Interviewer: What surface does this antibody Fv cover on its target, a stress protein from Actinomycetes?

Designer: Mainly two helical stretches rich in charged side chains, plus the edge of a strand. Every structure and outcome here is a computed view of that interface, with nothing measured in a lab.

Interviewer: The target reads: MIRNVVVGRVREGVPAEAIERGLQALRDLTVDGVDFRLVAGLDLGLREGGASFAITGDFVDEDAYRTYDLDAEHNRIRAEMFAPISEIILRVQFRLPD

The starting Fv reads: VH: EVQLQQSGPELVKPGASVKMSCKASGYSLNSKDMHWVKQKPGQGLEWIGYIDLETGDIKYNEKFKGKATLTSDKSSSTAYMELSSLTSEDSAVYYCARQWVMRYWGQGTLVTVSA VL: DIVMTQSPATLSVTPGDRVSLSCRASQSVISYLHWYRQKSHESPRLLIKYARLLHSGIPSRFSGSGSGSDFTLSINSVEPEDVGVYYCQNTLDFPFTFGSGTKLEIK

Structure prediction before any mutation:
């Protein structure tokens, strides 16, 4: 099991609605031949200086993650909904225990 | 595959109410929203609103506030829409659909309001 | 509300023709625009998502283009099963809005 974690910070003045449109597009996303659990949300503001949003995705293996990562709709969402509003996006993929 | 099964056609009188259902089945989606869309005979599509099947959160098109009431039953993966104070303007096919990019549509529920 | 204007209202064509259907938004929807086809007595079917992405299972003769407020659905070579009404849909902001539709007919 591979967990993909994305944490991003948007530019000042970006409304929460712009972030939520991108998060919902990811929740709506299906990728043929890949079953994955995706959870995403806005930062709660519980600590100052935090990010703006986070996304987690769980994939059965590396091939599933790579198929998701290469999906055209996924990459459109990244390029059009997140890249233009984000000043920092960080990603990590790590193994979950069995 | 995801499937949406809607309740059968309704013939109702003006002034009455009608409640229809949309049951989701198939594999689980990461999105939990169920949308409702109106189509009058020979006319286009009009978005009514959505309900989140997980949380019960609702968003209405302002045009349908007071006309449509959305509810859900999470345990049965079923969404409901009630239309109140029916007039001939409410005669239409009503679809349920899932996701903002509406990939999955029900077969439609025909509502006919007739004196 | 964002108004979606489709043209032409009706398009009569011969099989094999190349056709283009227009959708114009009253304000920019960026690329939050989707195309559907509705055949007679059927539910709408998603064709194109986010202006340009072909939905899984849709024939490659369909394509979408545009961004901002001007969008086009193209059919490279129309087939008889393409008869129906084509709708564009805004999902940038609530309420989601559909265009009035373009009816595609075979001569």

Numbering is sequential along each chain. Binder residues carry VH or VL, and the others are the target's. We begin with VH S31N/VL F94L. What happens?

Designer: Predicted affinity rises. VH Ser31, in CDR-H1, lies against Arg27 and Asp28. Asparagine keeps its backbone hydrogen bond to Arg27 and adds a bond to Asp28, a natural partner for an amide. The VH Val101 backbone also gains a bond to Asp28. VL position 94 makes no steady contact either way, though its share cannot be separated. This becomes the template, the best design so far.

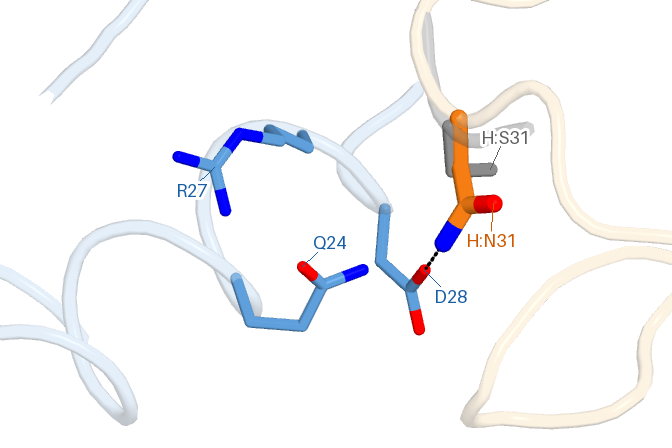
VH S31N beside Gln24, Arg27 and Asp28, with the old side chain gray, the new one orange and target residues blue. Here and below, any dashes link polar atoms that lie close in one sampled model; the text goes by what most predictions agree on, which may be fewer bonds.

Interviewer: What about VH W100Y/R103Y, in CDR-H3?

Designer: Predicted affinity falls sharply. VH Trp100 rests against Gln24 and Asp28, its backbone bonded to Asp28, while VH Arg103 only grazes Thr30. The variant has no reliable placement, so its contacts are unknown and neither substitution can be singled out.

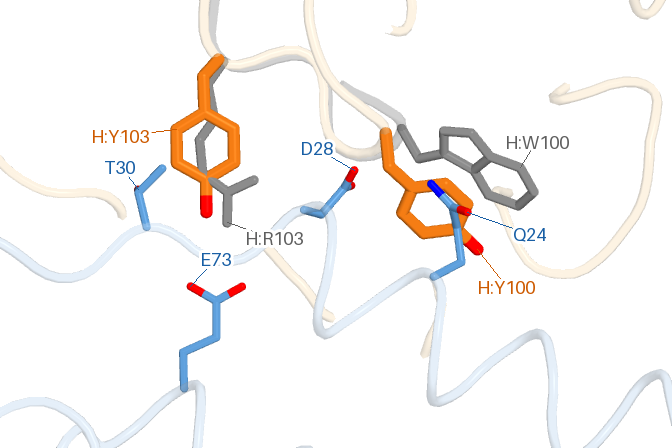
VH W100Y/R103Y overlaid on the template's pose, near Gln24, Asp28, Thr30 and Glu73.

Interviewer: And VH W100Y/M102F?

Designer: It is predicted to bind far more weakly, again without a dependable pose. VH Met102 has no steady target contact. Both failures share the tyrosine, but each also puts a ring elsewhere in CDR-H3, which might disturb the loop.

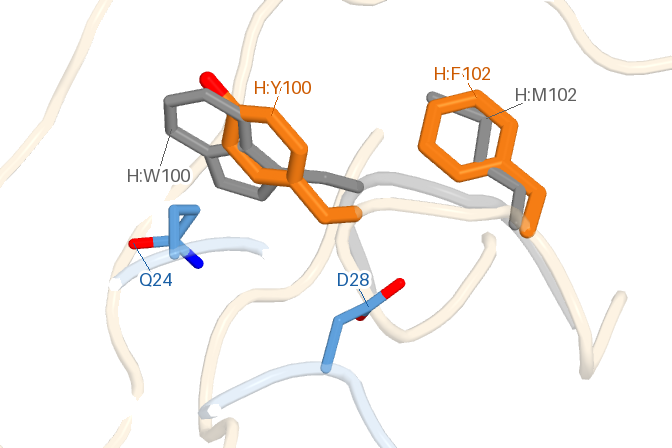
VH W100Y/M102F with Gln24 and Asp28.

Interviewer: How does VL R52Y/S56A fare, in CDR-L2?

Designer: Predicted affinity falls steeply. VL Arg52 forms a salt bridge with Glu80, despite sitting near the like-charged Arg76, and VL Ser56 hydrogen-bonds to Asp32. Losing both the charge and the hydroxyl may explain why no clear pose emerges.

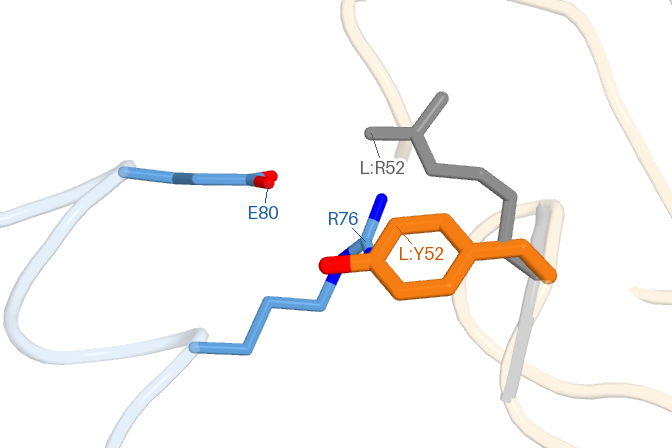
VL R52Y overlaid on the template's pose, near Arg76 and Glu80.

Interviewer: What does VL K49Q/L92F do?

Designer: The Fv is predicted to bind much more weakly, and its position is uncertain. Framework residue VL Lys49 forms a salt bridge with Glu73, which neutral glutamine cannot. VL Leu92, in CDR-L3, touches Arg21 and bonds to it through the backbone, an arrangement a bulkier ring might upset.

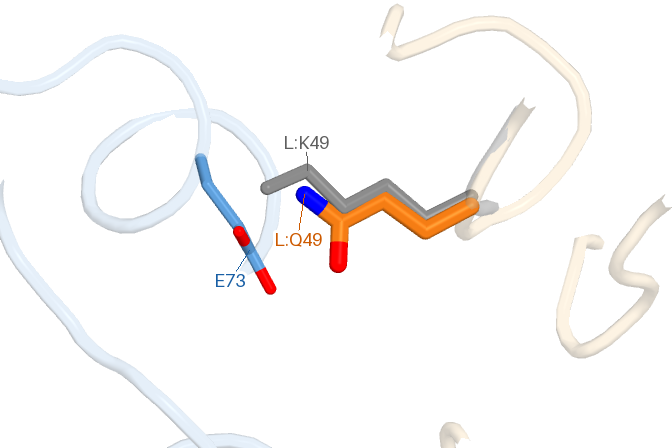
VL K49Q overlaid on the template's pose, near Glu73.

Interviewer: Next is VH N31L/D33G.

Designer: Predicted affinity falls a long way, with no trustworthy pose. Leucine's side chain cannot hydrogen-bond to Asp28 as VH Asn31 does. VH Asp33 only brushes Gln24, but glycine could loosen CDR-H1.

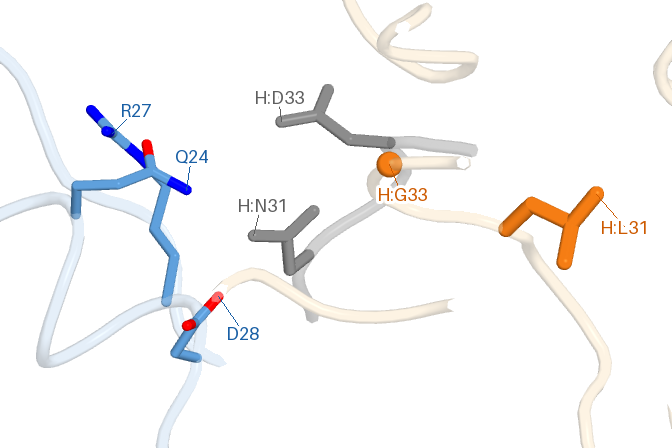
VH N31L/D33G overlaid on the template's pose, near Gln24, Arg27 and Asp28.

Interviewer: What comes of VH M34I/W100K?

Designer: A large fall in predicted affinity. Lysine swaps the flat ring lying against Gln24 and Asp28 for a flexible charged chain. VH Met34 has no steady target contact, so isoleucine would probably act within the antibody. The complex is too uncertain to show which matters.

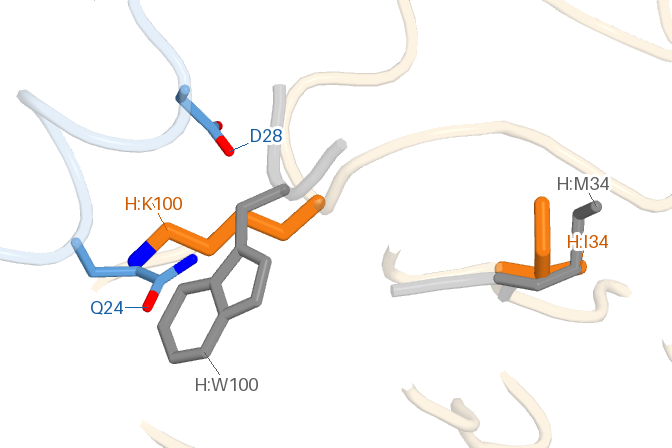
VH M34I/W100K overlaid on the template's pose, near Gln24 and Asp28.

Interviewer: And VH W100N/VL R52S?

Designer: This one is predicted to bind far more weakly and finds no convincing placement. Asparagine offers the helix much less surface than tryptophan, and serine gives up the Glu80 salt bridge. Either could be costly.

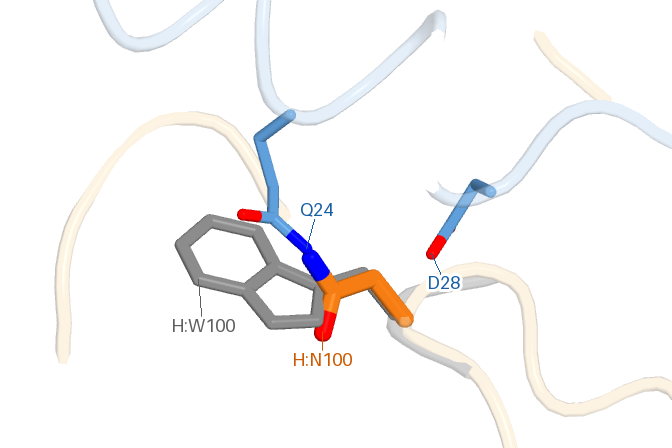
VH W100N overlaid on the template's pose, near Gln24 and Asp28.

Interviewer: How about VH W100N/VL L53E?

Designer: Predicted affinity again falls heavily, leaving the pose unresolved. Besides the lost ring, VL Leu53, which lies against Glu73 and Arg76, becomes an acid. That might attract Arg76, but it could also repel Glu73.

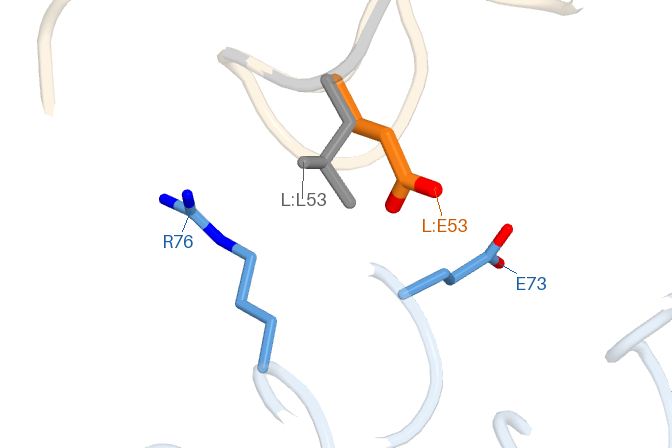
VL L53E overlaid on the template's pose, near Glu73 and Arg76.

Interviewer: What happens with VH N31M/D33E?

Designer: It is predicted to bind much more weakly, with no settled pose. Methionine, like leucine, lacks the amide that bonds to Asp28. Glutamate also extends a negative charge near Gln24 and perhaps toward Asp28.

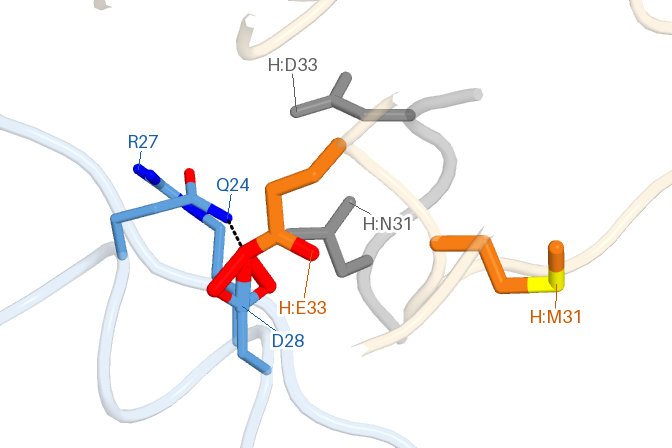
VH N31M/D33E with Gln24, Arg27 and Asp28.

Interviewer: And VH L29S/W100Y?

Designer: Predicted affinity rises greatly, making this the new template. VH Tyr100 keeps the backbone bond to Asp28, and its ring lies against Arg21 and Gln24 instead of Gln24 and Asp28. VH Leu29 only grazed Thr30, and serine lightly touches Arg27 and Asp28. Elsewhere, VH Tyr50 gains a hydrogen bond to Gln24, and the VL Thr91 backbone gains one to Arg21. VL Tyr50 shifts from Glu73 to Arg76, and VL Arg52 no longer sits close to Arg76.

Since the same tyrosine appears in two failed steps, its value seems to depend on context. The smaller residue at VH position 29 may let the loops settle differently, but the credit belongs to the pair.

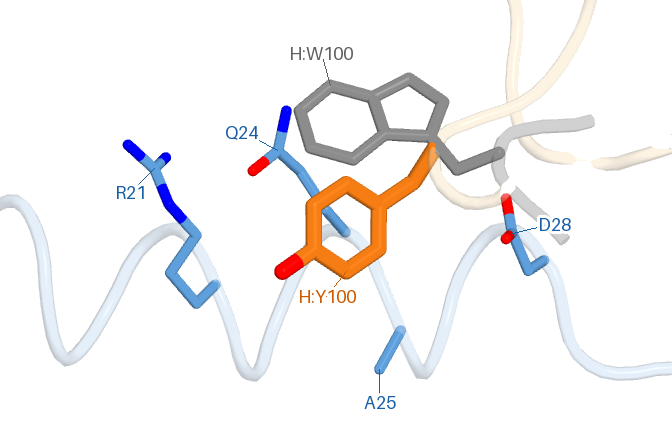
VH W100Y with Arg21, Gln24, Ala25 and Asp28.

Interviewer: From that template, what does VH S29Y/N31D do?

Designer: Predicted affinity falls sharply, and the placement becomes unreliable. Aspartate puts a negative charge where VH Asn31 bonds to Asp28, so repulsion is plausible. Tyrosine may also crowd the spot where serine skims Arg27 and Asp28.

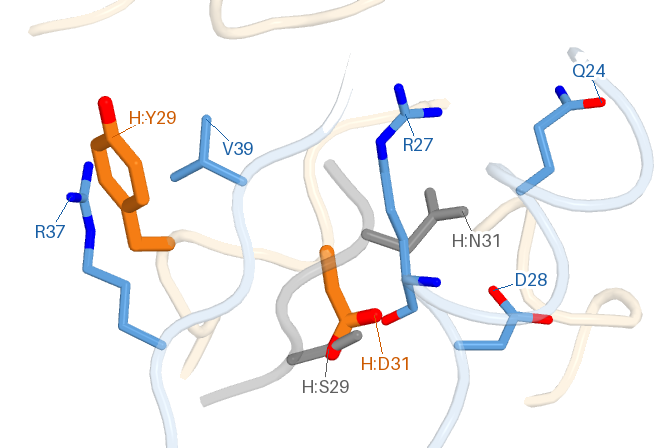
VH S29Y/N31D overlaid on the template's pose, near Gln24, Arg27, Asp28, Arg37 and Val39.

Interviewer: What about VH S29H/VL Y32H?

Designer: That pair is predicted to bind far more weakly, without a clear pose. VL Tyr32, in CDR-L1, lies against Arg21 and Met81, which the smaller, more polar histidine may cover poorly. VH position 29 also gains bulk again.

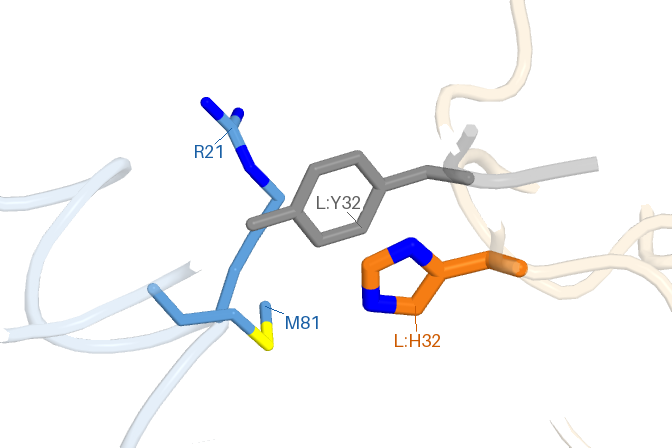
VL Y32H with Arg21 and Met81.

Interviewer: And VH N30S/N31D?

Designer: The fall in predicted affinity is large, and the pose is in doubt. VH Asn30 touches Arg27, Arg37 and Leu38 and hydrogen-bonds to the backbone of Phe36 and Leu38. Serine is probably too short to do all that, and aspartate again brings a like charge toward Asp28.

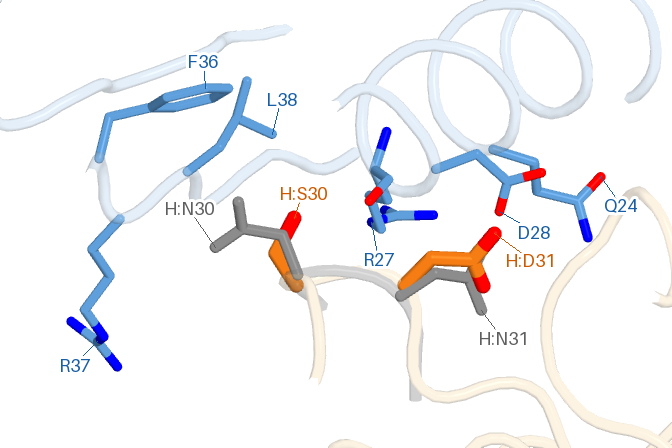
VH N30S/N31D overlaid on the template's pose, near Gln24, Arg27, Asp28, Phe36, Arg37 and Leu38.

Interviewer: How does VH Y100L/VL T91Q fare?

Designer: It is predicted to bind much more weakly, with no credible placement. Leucine removes the ring against Arg21 and Gln24. VL Thr91 bonds to Arg21 through its backbone, so any harm from glutamine would probably be indirect.

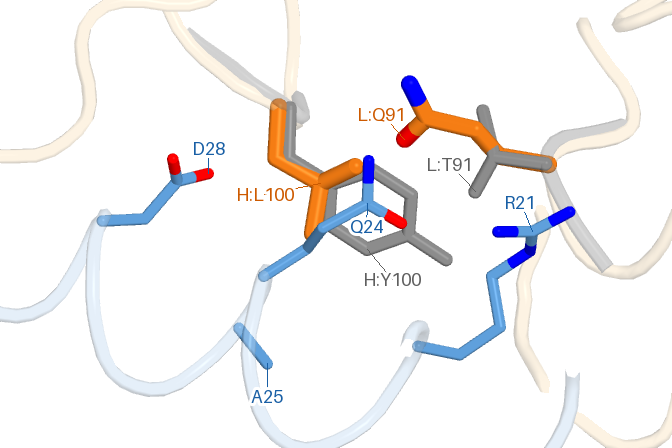
VH Y100L/VL T91Q overlaid on the template's pose, near Arg21, Gln24, Ala25 and Asp28.

Interviewer: Which design is best overall?

Designer: The one carrying VH L29S/S31N/W100Y and VL F94L. It is predicted to bind far more tightly than the starting Fv, with moderate confidence in the interface.

Its sequence is: VH: EVQLQQSGPELVKPGASVKMSCKASGYSSNNKDMHWVKQKPGQGLEWIGYIDLETGDIKYNEKFKGKATLTSDKSSSTAYMELSSLTSEDSAVYYCARQYVMRYWGQGTLVTVSA VL: DIVMTQSPATLSVTPGDRVSLSCRASQSVISYLHWYRQKSHESPRLLIKYARLLHSGIPSRFSGSGSGSDFTLSINSVEPEDVGVYYCQNTLDLPFTFGSGTKLEIK

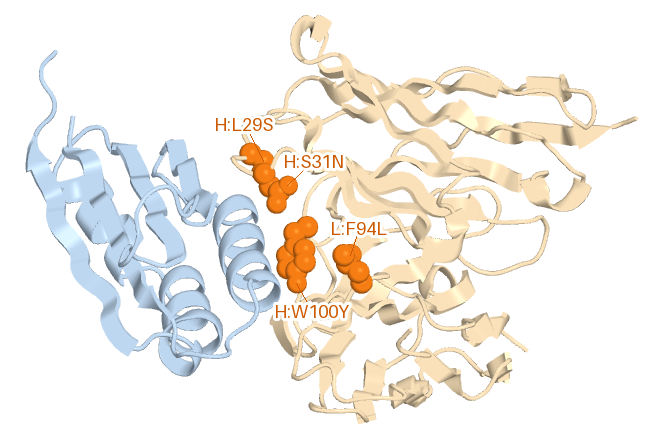
The final complex, with the target pale blue, the binder pale orange and side chains that differ from the start as orange spheres.

Interviewer: So what does this target want from a binder?

Designer: The predictions favor neutral hydrogen-bonding partners around Asp28 and rings around Arg21. That means asparagine at VH position 31 for Asp28, another at VH position 30 for the strand edge, and tyrosine at VH position 100 paired with a small serine at VH position 29. VH Asp33 and VH Tyr50 bond to Gln24, while VL Tyr32 and the CDR-L3 backbone hold Arg21. On the other helical stretch, VL Lys49 supplies a positive charge for Glu73, and VL Tyr50 and VL Leu53 cover Arg76.

They disfavor designs with acidic or hydrophobic side chains at VH position 31, nonaromatic ones at VH position 100, rings at VH position 29, or the loss of VL charges facing the target's glutamates. Every step changes two residues, so these remain inferences about each position.